Mutating a nanobody against an Aeromonas LSM domain-containing protein

Target, the LSM domain-containing protein: MASEHEIRSMIGKRVMLEKKSGAKFFGTLLSFQKERNRVTLGNLTIINKSGGITSTTEKRYFNADSKITPEIA

Starting nanobody (both chains numbered sequentially): QVQLQESGGGLVQAGGSLRLSCVASGRTFSDLVVVWFRQAPGKERKFVAAIYRGNTDYAESVKGRFTISRDNAKNTVHLQMNSLKPEDTAVYYCHSMDVDVFREYWGKGTQVTVSS

This is the structural model for those sequences.
């Protein structure tokens, strides 16, 4: 689980967020609201657990405890 | 490490067709997400179509006219563009994502120009 510092270091960068359901969300980390335990992602490509794919420009909110992975170099 | 190369762009009259190709070097496309984006002059880059294994998605503006497909034997993804309109004029970019270790790759783009 990423620390507050790690999450803030990823703001503005592309990340992969994985929900407990197994769905994966690839997007730009736009903000982190610690008090609400929430991150905001935009410009998403979404892969559900069955492999279905969707893309959207809508911003979405996620639990900050989700598995968040920065793009590897 | 991974290089993406687009091809198949060009000048075509409205109502015509083009077939874009994106070839990856350095690894197989079969487990990657592949997305086509396009960018018209002075505009933001916009989603066109995506493929992941056997699943696809399309922007509403291209549904029924464009078809994305994958040829695993040639490590190539195609975008078949039919019934082209001047509004489809843009640089088309191939984009790919490794979903396991999360890494993104971009091609340099191929120009599509549709004249009326």
């Amino acid at each position: 689980m990423a620390s507050e510092h790690e999450i803030r270091s990823m703001i503005g960068k592309r990340v992969m967020l994985e929900k407990k359901s197994g769905a994966k969300f690839f997007g730009t980390l736009l903000s982190f609201q610690k008090e609400r335990n929430r991150v905001t992602l935009g410009n998403l490509t979404i892969i559900n657990k069955s492999g279905g794919i969707t893309s959207t420009t809508e911003k979405r909110y996620f639990n900050a405890d989700s598995k968040i992975t920065p793009e590897i170099a | 490490q991974v290089q993406l190369q687009e091809s198949g762009g060009g000048l075509v009259q409205a109502g015509g067709s083009l077939r874009l190709s994106c070839v990856a070097s350095g690894r197989t496309f079969s487990d990657l997400v592949v997305v086509w984006f396009r960018q018209a002059p002075g505009k933001e880059r916009k989603f066109v179509a995506a493929i992941y294994r056997g699943n696809t998605d399309y922007a509403e503006s291209v549904k029924g006219r464009f078809t994305i497909s994958r040829d695993n034997a040639k490590n190539t993804v195609h975008l078949q563009m039919n019934s082209l309109k001047p509004e489809d004029t843009a640089v088309y970019y191939c984009h790919s994502m490794d979903v396991d270790v999360f890494r993104e790759y971009w091609g340099k783009g191929t120009q599509v120009t549709v004249s009326s």

All structures and binding effects here are computed predictions, not measurements.

1. The starting nanobody is our first template, meaning the best design so far. We mutate its threonine 56 to serine, in CDR2, where the threonine only grazes target Ile53. Predicted target engagement is comparable to that of the template, which we keep. Serine grazes Ile53 too, so the methyl group that distinguishes the two side chains probably contributes little.

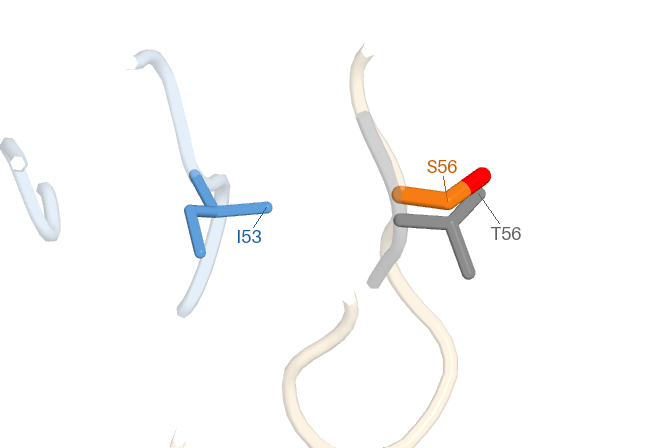
Threonine 56 to serine beside target Ile53, with the old side chain in gray, the new one in orange and the target residue in blue. In every panel, a dashed line is a polar contact in that particular model; the text counts only contacts that most of the models share.

2. In CDR3 we mutate arginine 103 to lysine. The arginine rests against target Ile72 and hydrogen-bonds to the backbone of target Ala73. Introducing lysine increases the predicted affinity, and this mutant becomes the template. Lys103 lies against target Glu71 and Ile72, forming a salt bridge with the first and a hydrogen bond to the backbone of the second. Both side chains are positive, so the gain likely comes from better placement of the charge.

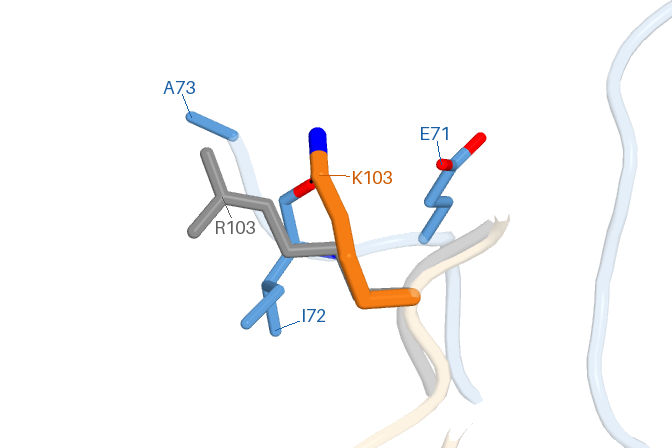
Arginine 103 to lysine, with target Glu71, Ile72 and Ala73.

3. Next door in CDR3, we mutate glutamate 104 to arginine. The glutamate touches target Arg14 and Glu71, salt-bridging to Arg14 and hydrogen-bonding through its backbone to the like-charged Glu71. Built from the template, this mutant is predicted to be the weaker binder. Arg104 gains a salt bridge with Glu71 but puts positive charge beside Arg14, and binder Tyr52, Phe102 and Lys103 each lose some packing. Pairing with Arg14 seems more valuable here, perhaps because Lys103 already pairs with Glu71.

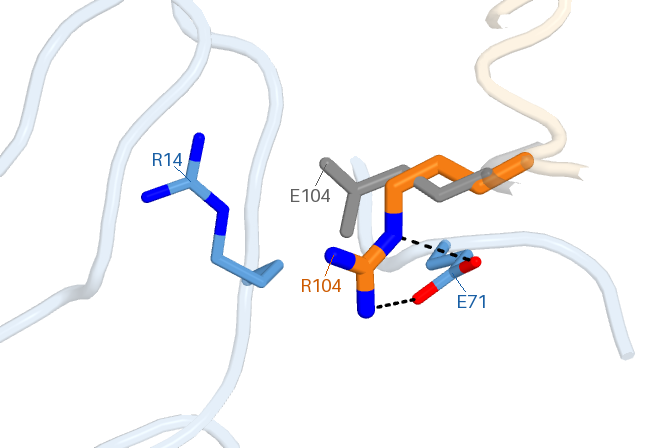
Glutamate 104 to arginine, with target Arg14 and Glu71.

4. Now we mutate glutamate 104 to serine, removing the charge that sits near both target Arg14 and Glu71. In short, the prediction is worse binding. Serine hydrogen-bonds to Glu71, but the salt bridge to Arg14 is gone, as is the one from binder Lys103 to Glu71. Relief from charge repulsion apparently does not repay these losses.

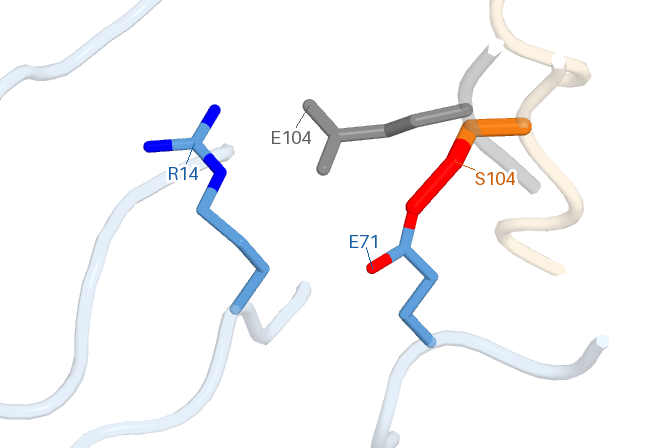
Glutamate 104 to serine, with target Arg14 and Glu71.

5. In CDR2 we mutate aspartate 57 to arginine. The aspartate lies along a target strand, touching Ile53 and Thr54 and hydrogen-bonding to the backbone of Ser55. If this mutation is made, the nanobody is expected to bind better, so Arg57 joins Lys103 in the template. The arginine contacts Ile53 and hydrogen-bonds to its backbone, while binder Glu104 loses packing against target Arg14. A long hydrogen-bond donor may suit this strand better than a short acid.

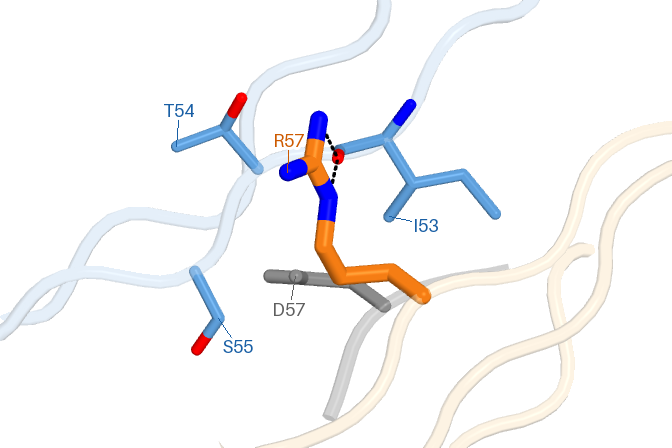
Aspartate 57 to arginine, with target Ile53, Thr54 and Ser55.

6. We mutate phenylalanine 102 to tyrosine. This CDR3 residue nestles among target Arg14, Val15, Met16, Phe26, Pro70 and Glu71, and its backbone hydrogen-bonds to that of target Ile72. Predicted engagement is greatly reduced relative to the template. Tyrosine keeps all these contacts, so they do not explain the drop. One possibility is that its hydroxyl is costly to bury in a largely nonpolar pocket.

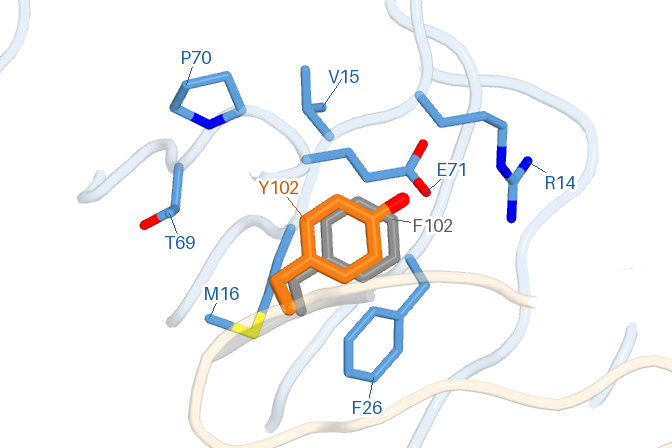
Phenylalanine 102 to tyrosine, among target Arg14, Val15, Met16, Phe26, Thr69, Pro70 and Glu71.

7. Mutating glutamate 104 to aspartate keeps the charge but shortens the side chain that touches target Glu71 and salt-bridges to target Arg14. Introducing it sharply decreases the predicted affinity. The mutant cannot be placed reliably on the target, so there are no new contacts to read. We can only infer that reach matters here as well as charge.

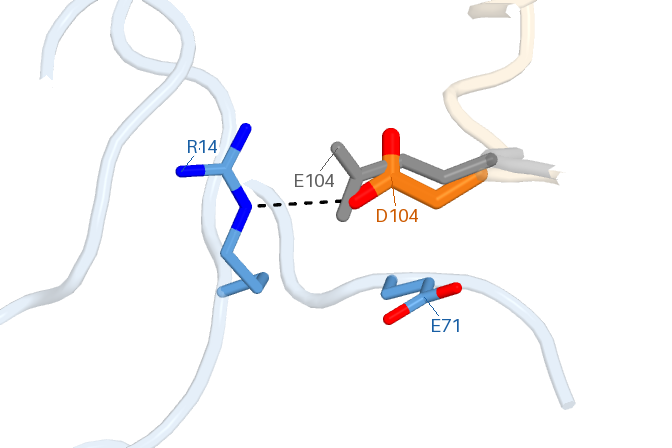
Glutamate 104 to aspartate, with target Arg14 and Glu71.

8. We mutate phenylalanine 102 to leucine, replacing the ring that lies against target Val15, Met16, Phe26 and their neighbors with a smaller, branched group. Compared with the template, this mutant is predicted to be much the weaker binder. No trustworthy arrangement of the complex emerges. Hydrophobic character alone seems insufficient, and the pocket may need the size and flatness of the ring.

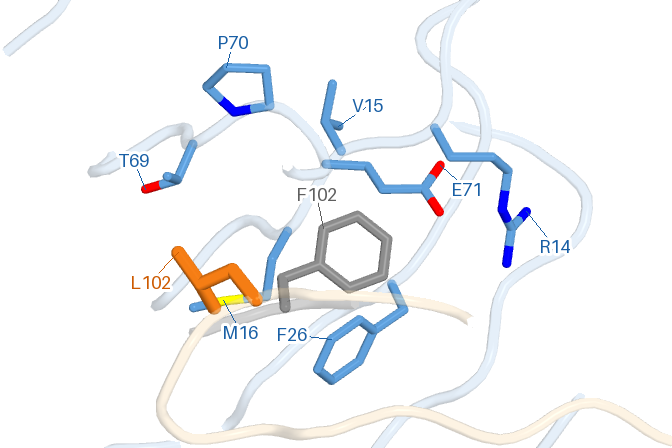
Phenylalanine 102 to leucine, with target Arg14, Val15, Met16, Phe26, Thr69, Pro70 and Glu71.

9. We mutate lysine 103 to serine. The lysine contacts target Glu71 and Ile72, with a salt bridge to one and a hydrogen bond to the other's backbone. Put briefly, we expect worse binding. Serine only brushes these residues, and binder Phe102 loses contact with target Pro70, although binder Glu104 regains packing against target Arg14. A short, neutral side chain probably cannot replace lysine's reach and charge.

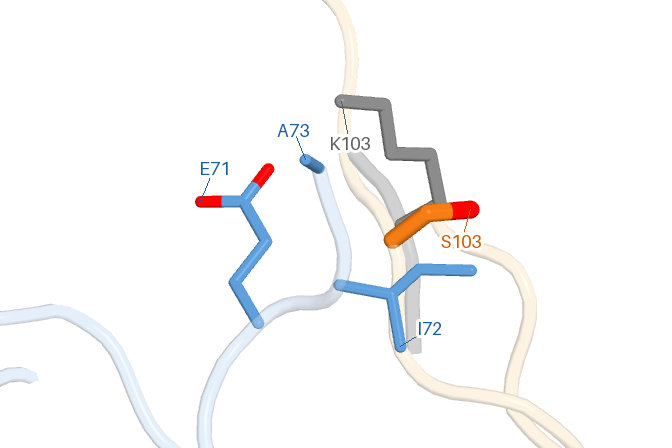
Lysine 103 to serine, with target Glu71, Ile72 and Ala73.

10. In CDR2 we mutate tyrosine 52 to leucine. The tyrosine lies over target Ile47, Gly51 and Ile53. With this mutation, the nanobody is predicted to bind far worse. Leucine still meets both isoleucines but not Gly51, and binder Asn55 loses contact with target Gly52. A shorter, wholly nonpolar side chain may support this loop less well, though such small contact changes hardly explain so large a drop.

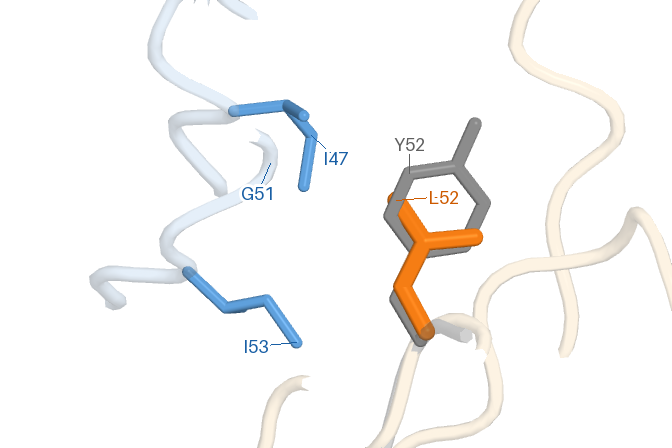
Tyrosine 52 to leucine, with target Ile47, Gly51 and Ile53.

11. We mutate arginine 57 to isoleucine. The arginine leans on target Ile53 and hydrogen-bonds to its backbone. The computed effect on engagement is a large reduction from the template. Isoleucine still touches Ile53, but the hydrogen bond disappears, along with the contact between binder Asn55 and target Gly52. Both aspartate and arginine bond to this strand's backbone, which suggests that the position needs a polar group.

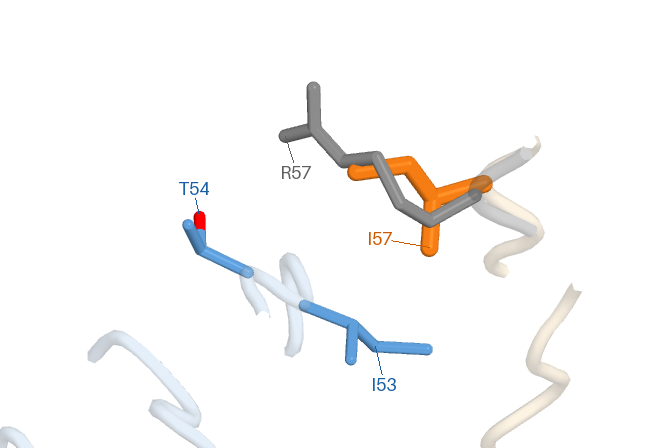
Arginine 57 to isoleucine, with target Ile53 and Thr54.

12. Also in CDR2, we mutate asparagine 55 to aspartate. The asparagine touches target Gly51, Gly52 and Ile53 and hydrogen-bonds to the Gly51 backbone. Introducing aspartate greatly decreases the modelled affinity. Asp55 stays against Gly52 and Ile53 and bonds to the Ile53 backbone, but lets go of Gly51. The two side chains have similar shapes, so the likely cause is the exchange of an amide, which can donate a hydrogen bond, for a charged acceptor.

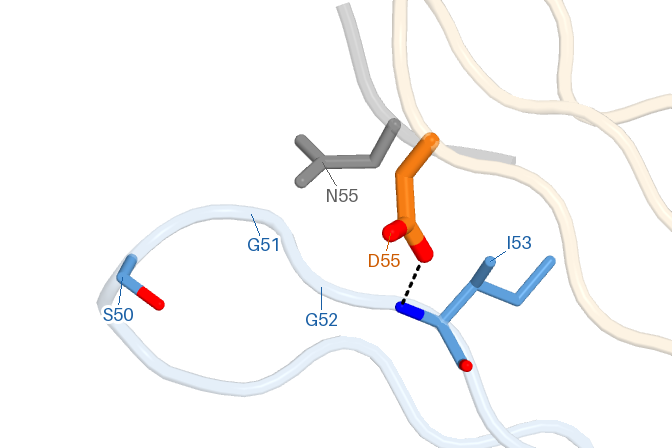
Asparagine 55 to aspartate, with target Ser50, Gly51, Gly52 and Ile53.

13. In CDR1 we mutate leucine 32 to aspartate. The leucine has no consistent contact with the target. The mutant is predicted to be a stronger binder than the template, so Asp32 is carried forward with Arg57 and Lys103. Aspartate makes no lasting contact either, and binder Asn55 loses its packing against target Gly52. The contacts do not account for the gain, which may reflect an indirect effect on loop shape or overall charge.

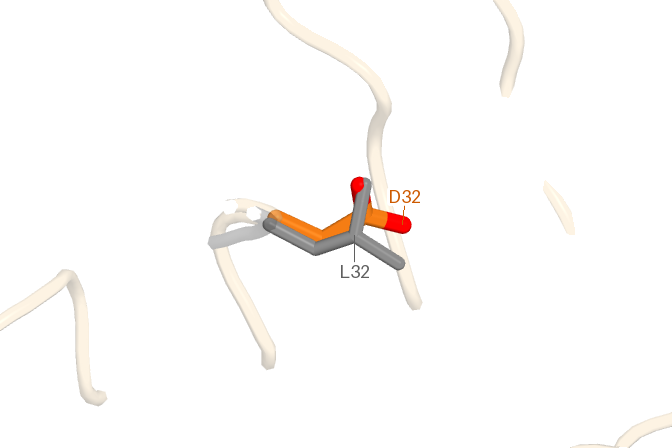
Leucine 32 to aspartate, with no target residue near enough to draw.

14. On this new template we again mutate glutamate 104 to serine. The glutamate touches target Arg14 and Glu71 and retains its salt bridge to Arg14. The short version of the prediction is much worse binding. Serine again hydrogen-bonds to Glu71 and abandons Arg14. Binder Asn55 and Lys103 gain contacts, but binder Phe47, Ala50 and Met97 lose theirs with target Ser55, Ile53 and Thr45, respectively. The salt bridge may help seat the whole nanobody.

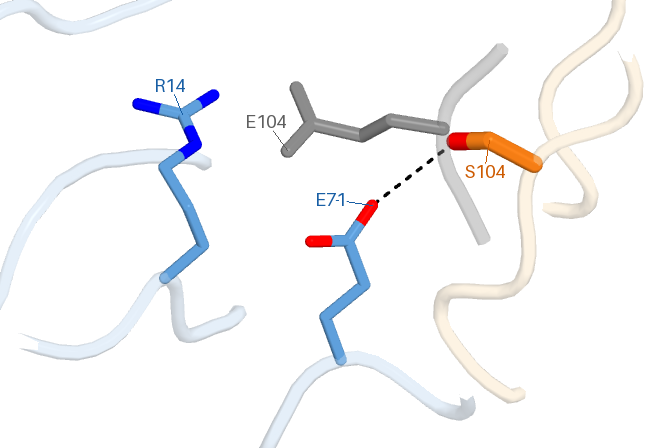
Glutamate 104 to serine, shown beside target Arg14 and Glu71.

15. We also repeat phenylalanine 102 to leucine. The ring still occupies the pocket that includes target Val15, Met16, Phe26 and Pro70. If the mutation is made here, the nanobody is expected to bind far worse. Once more the complex has no dependable modelled structure, suggesting that the need for the ring persists with binder Asp32 present.

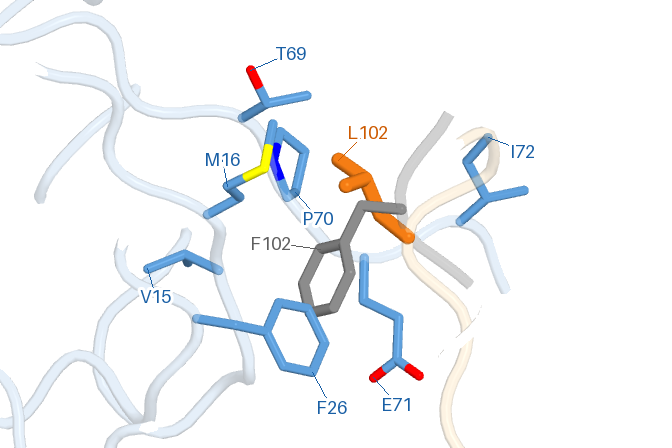
Phenylalanine 102 to leucine, with target Val15, Met16, Phe26, Thr69, Pro70, Glu71 and Ile72.

16. We mutate glutamate 104 to isoleucine, putting a nonpolar side chain where the acid meets target Arg14 and Glu71. Predicted engagement falls far below the template's. Isoleucine merely skims Glu71 and leaves Arg14. Binder Phe47, Ala50 and Arg57 lose packing, despite new hydrogen bonds from Arg57 and Lys103 and added packing from Asn55. Of the side chains tried here, only glutamate appears to have both the charge and the length to pair with Arg14.

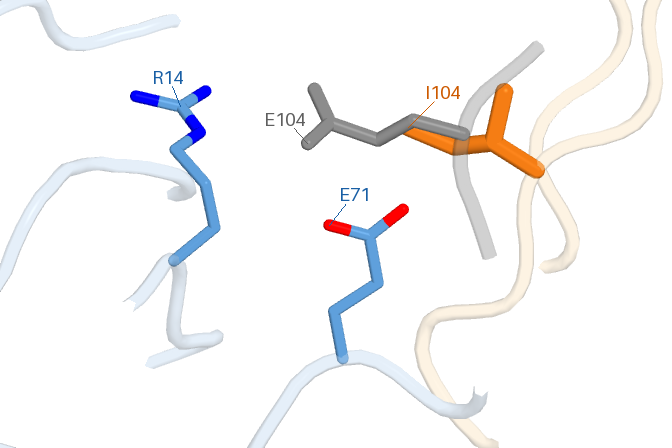
Glutamate 104 to isoleucine, with target Arg14 and Glu71.

17. We mutate asparagine 55 to tryptophan. In this template the asparagine touches target Gly51 and hydrogen-bonds to its backbone. Introducing tryptophan lowers the predicted affinity by a large margin. Its ring spreads over target Ser50, Gly51 and Gly52, and binder Arg57 and Val99 gain contacts, but the hydrogen bond is lost and binder Ala50 leaves target Ile53. Aspartate forfeits the same bond, which therefore seems worth more than added packing.

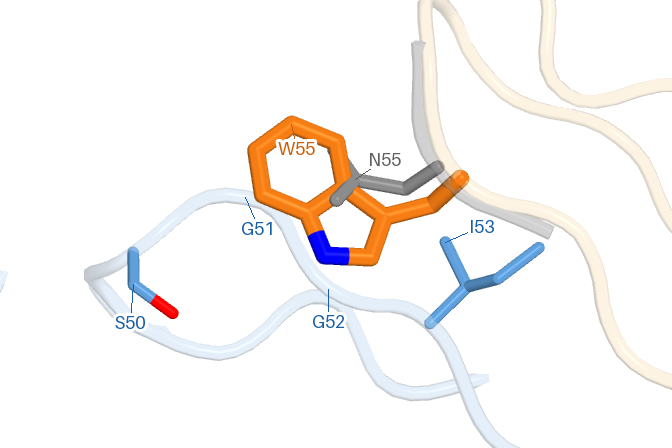
Asparagine 55 to tryptophan, with target Ser50, Gly51, Gly52 and Ile53.

18. We mutate tyrosine 52 to arginine, replacing the ring that covers target Ile47, Gly51 and Ile53. The mutant is predicted to bind about as strongly as the template, which we keep. Arginine only grazes the two isoleucines, while binder Val99 picks up a contact with Ile47. Leucine retains more packing yet fares far worse, so packing alone does not explain this position. Length or a polar tip, which tyrosine and arginine share, may matter more.

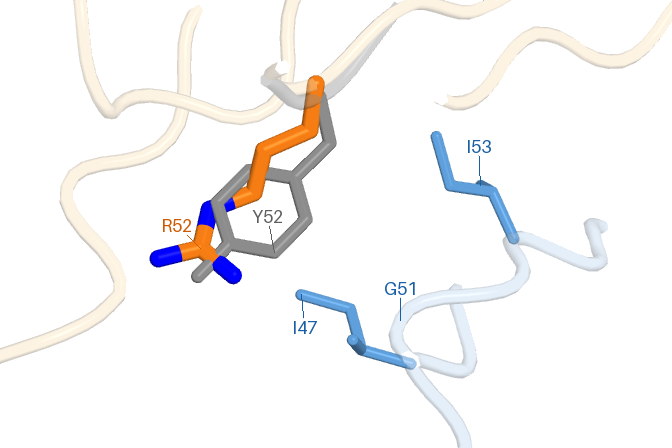
Tyrosine 52 to arginine, with target Ile47, Gly51 and Ile53.

The best design overall carries leucine 32 to aspartate, aspartate 57 to arginine and arginine 103 to lysine. It is predicted to bind far better than the starting nanobody, and its interface is modelled with confidence.

Its sequence is: QVQLQESGGGLVQAGGSLRLSCVASGRTFSDDVVVWFRQAPGKERKFVAAIYRGNTRYAESVKGRFTISRDNAKNTVHLQMNSLKPEDTAVYYCHSMDVDVFKEYWGKGTQVTVSS

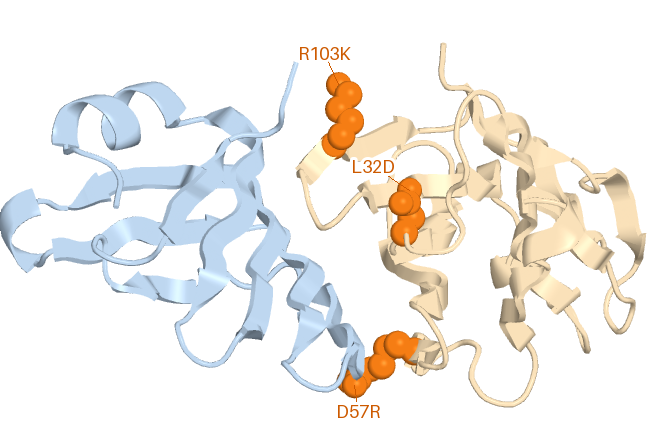
The final complex, with the target in pale blue, the binder in pale orange and the side chains that differ from the start as orange spheres.

What does this target want from a binder? In CDR3, the predictions favor phenylalanine at 102 for the pocket around target Val15, Met16 and Phe26, followed by two well-placed charges: lysine at 103 for target Glu71 and glutamate at 104 for target Arg14. They disfavor tyrosine or leucine at 102, serine at 103, and shortening, neutralizing or reversing the acid at 104.

In CDR2, the predictions favor asparagine at 55, bonded to the backbone of target Gly51, over an acid or a bulky ring. They prefer long side chains with polar ends at 52 (tyrosine or arginine) and 57 (arginine), although in the final model Arg57 rests on target Ile53 without its earlier hydrogen bond. The branched, nonpolar replacements tried at these two positions are best avoided. In CDR1, aspartate is favored over leucine at 32, for reasons the contacts do not reveal. Binder Val33, Phe47, Ala50, Met97, Val99 and Val101 supply further nonpolar contacts, but their preferences remain untested.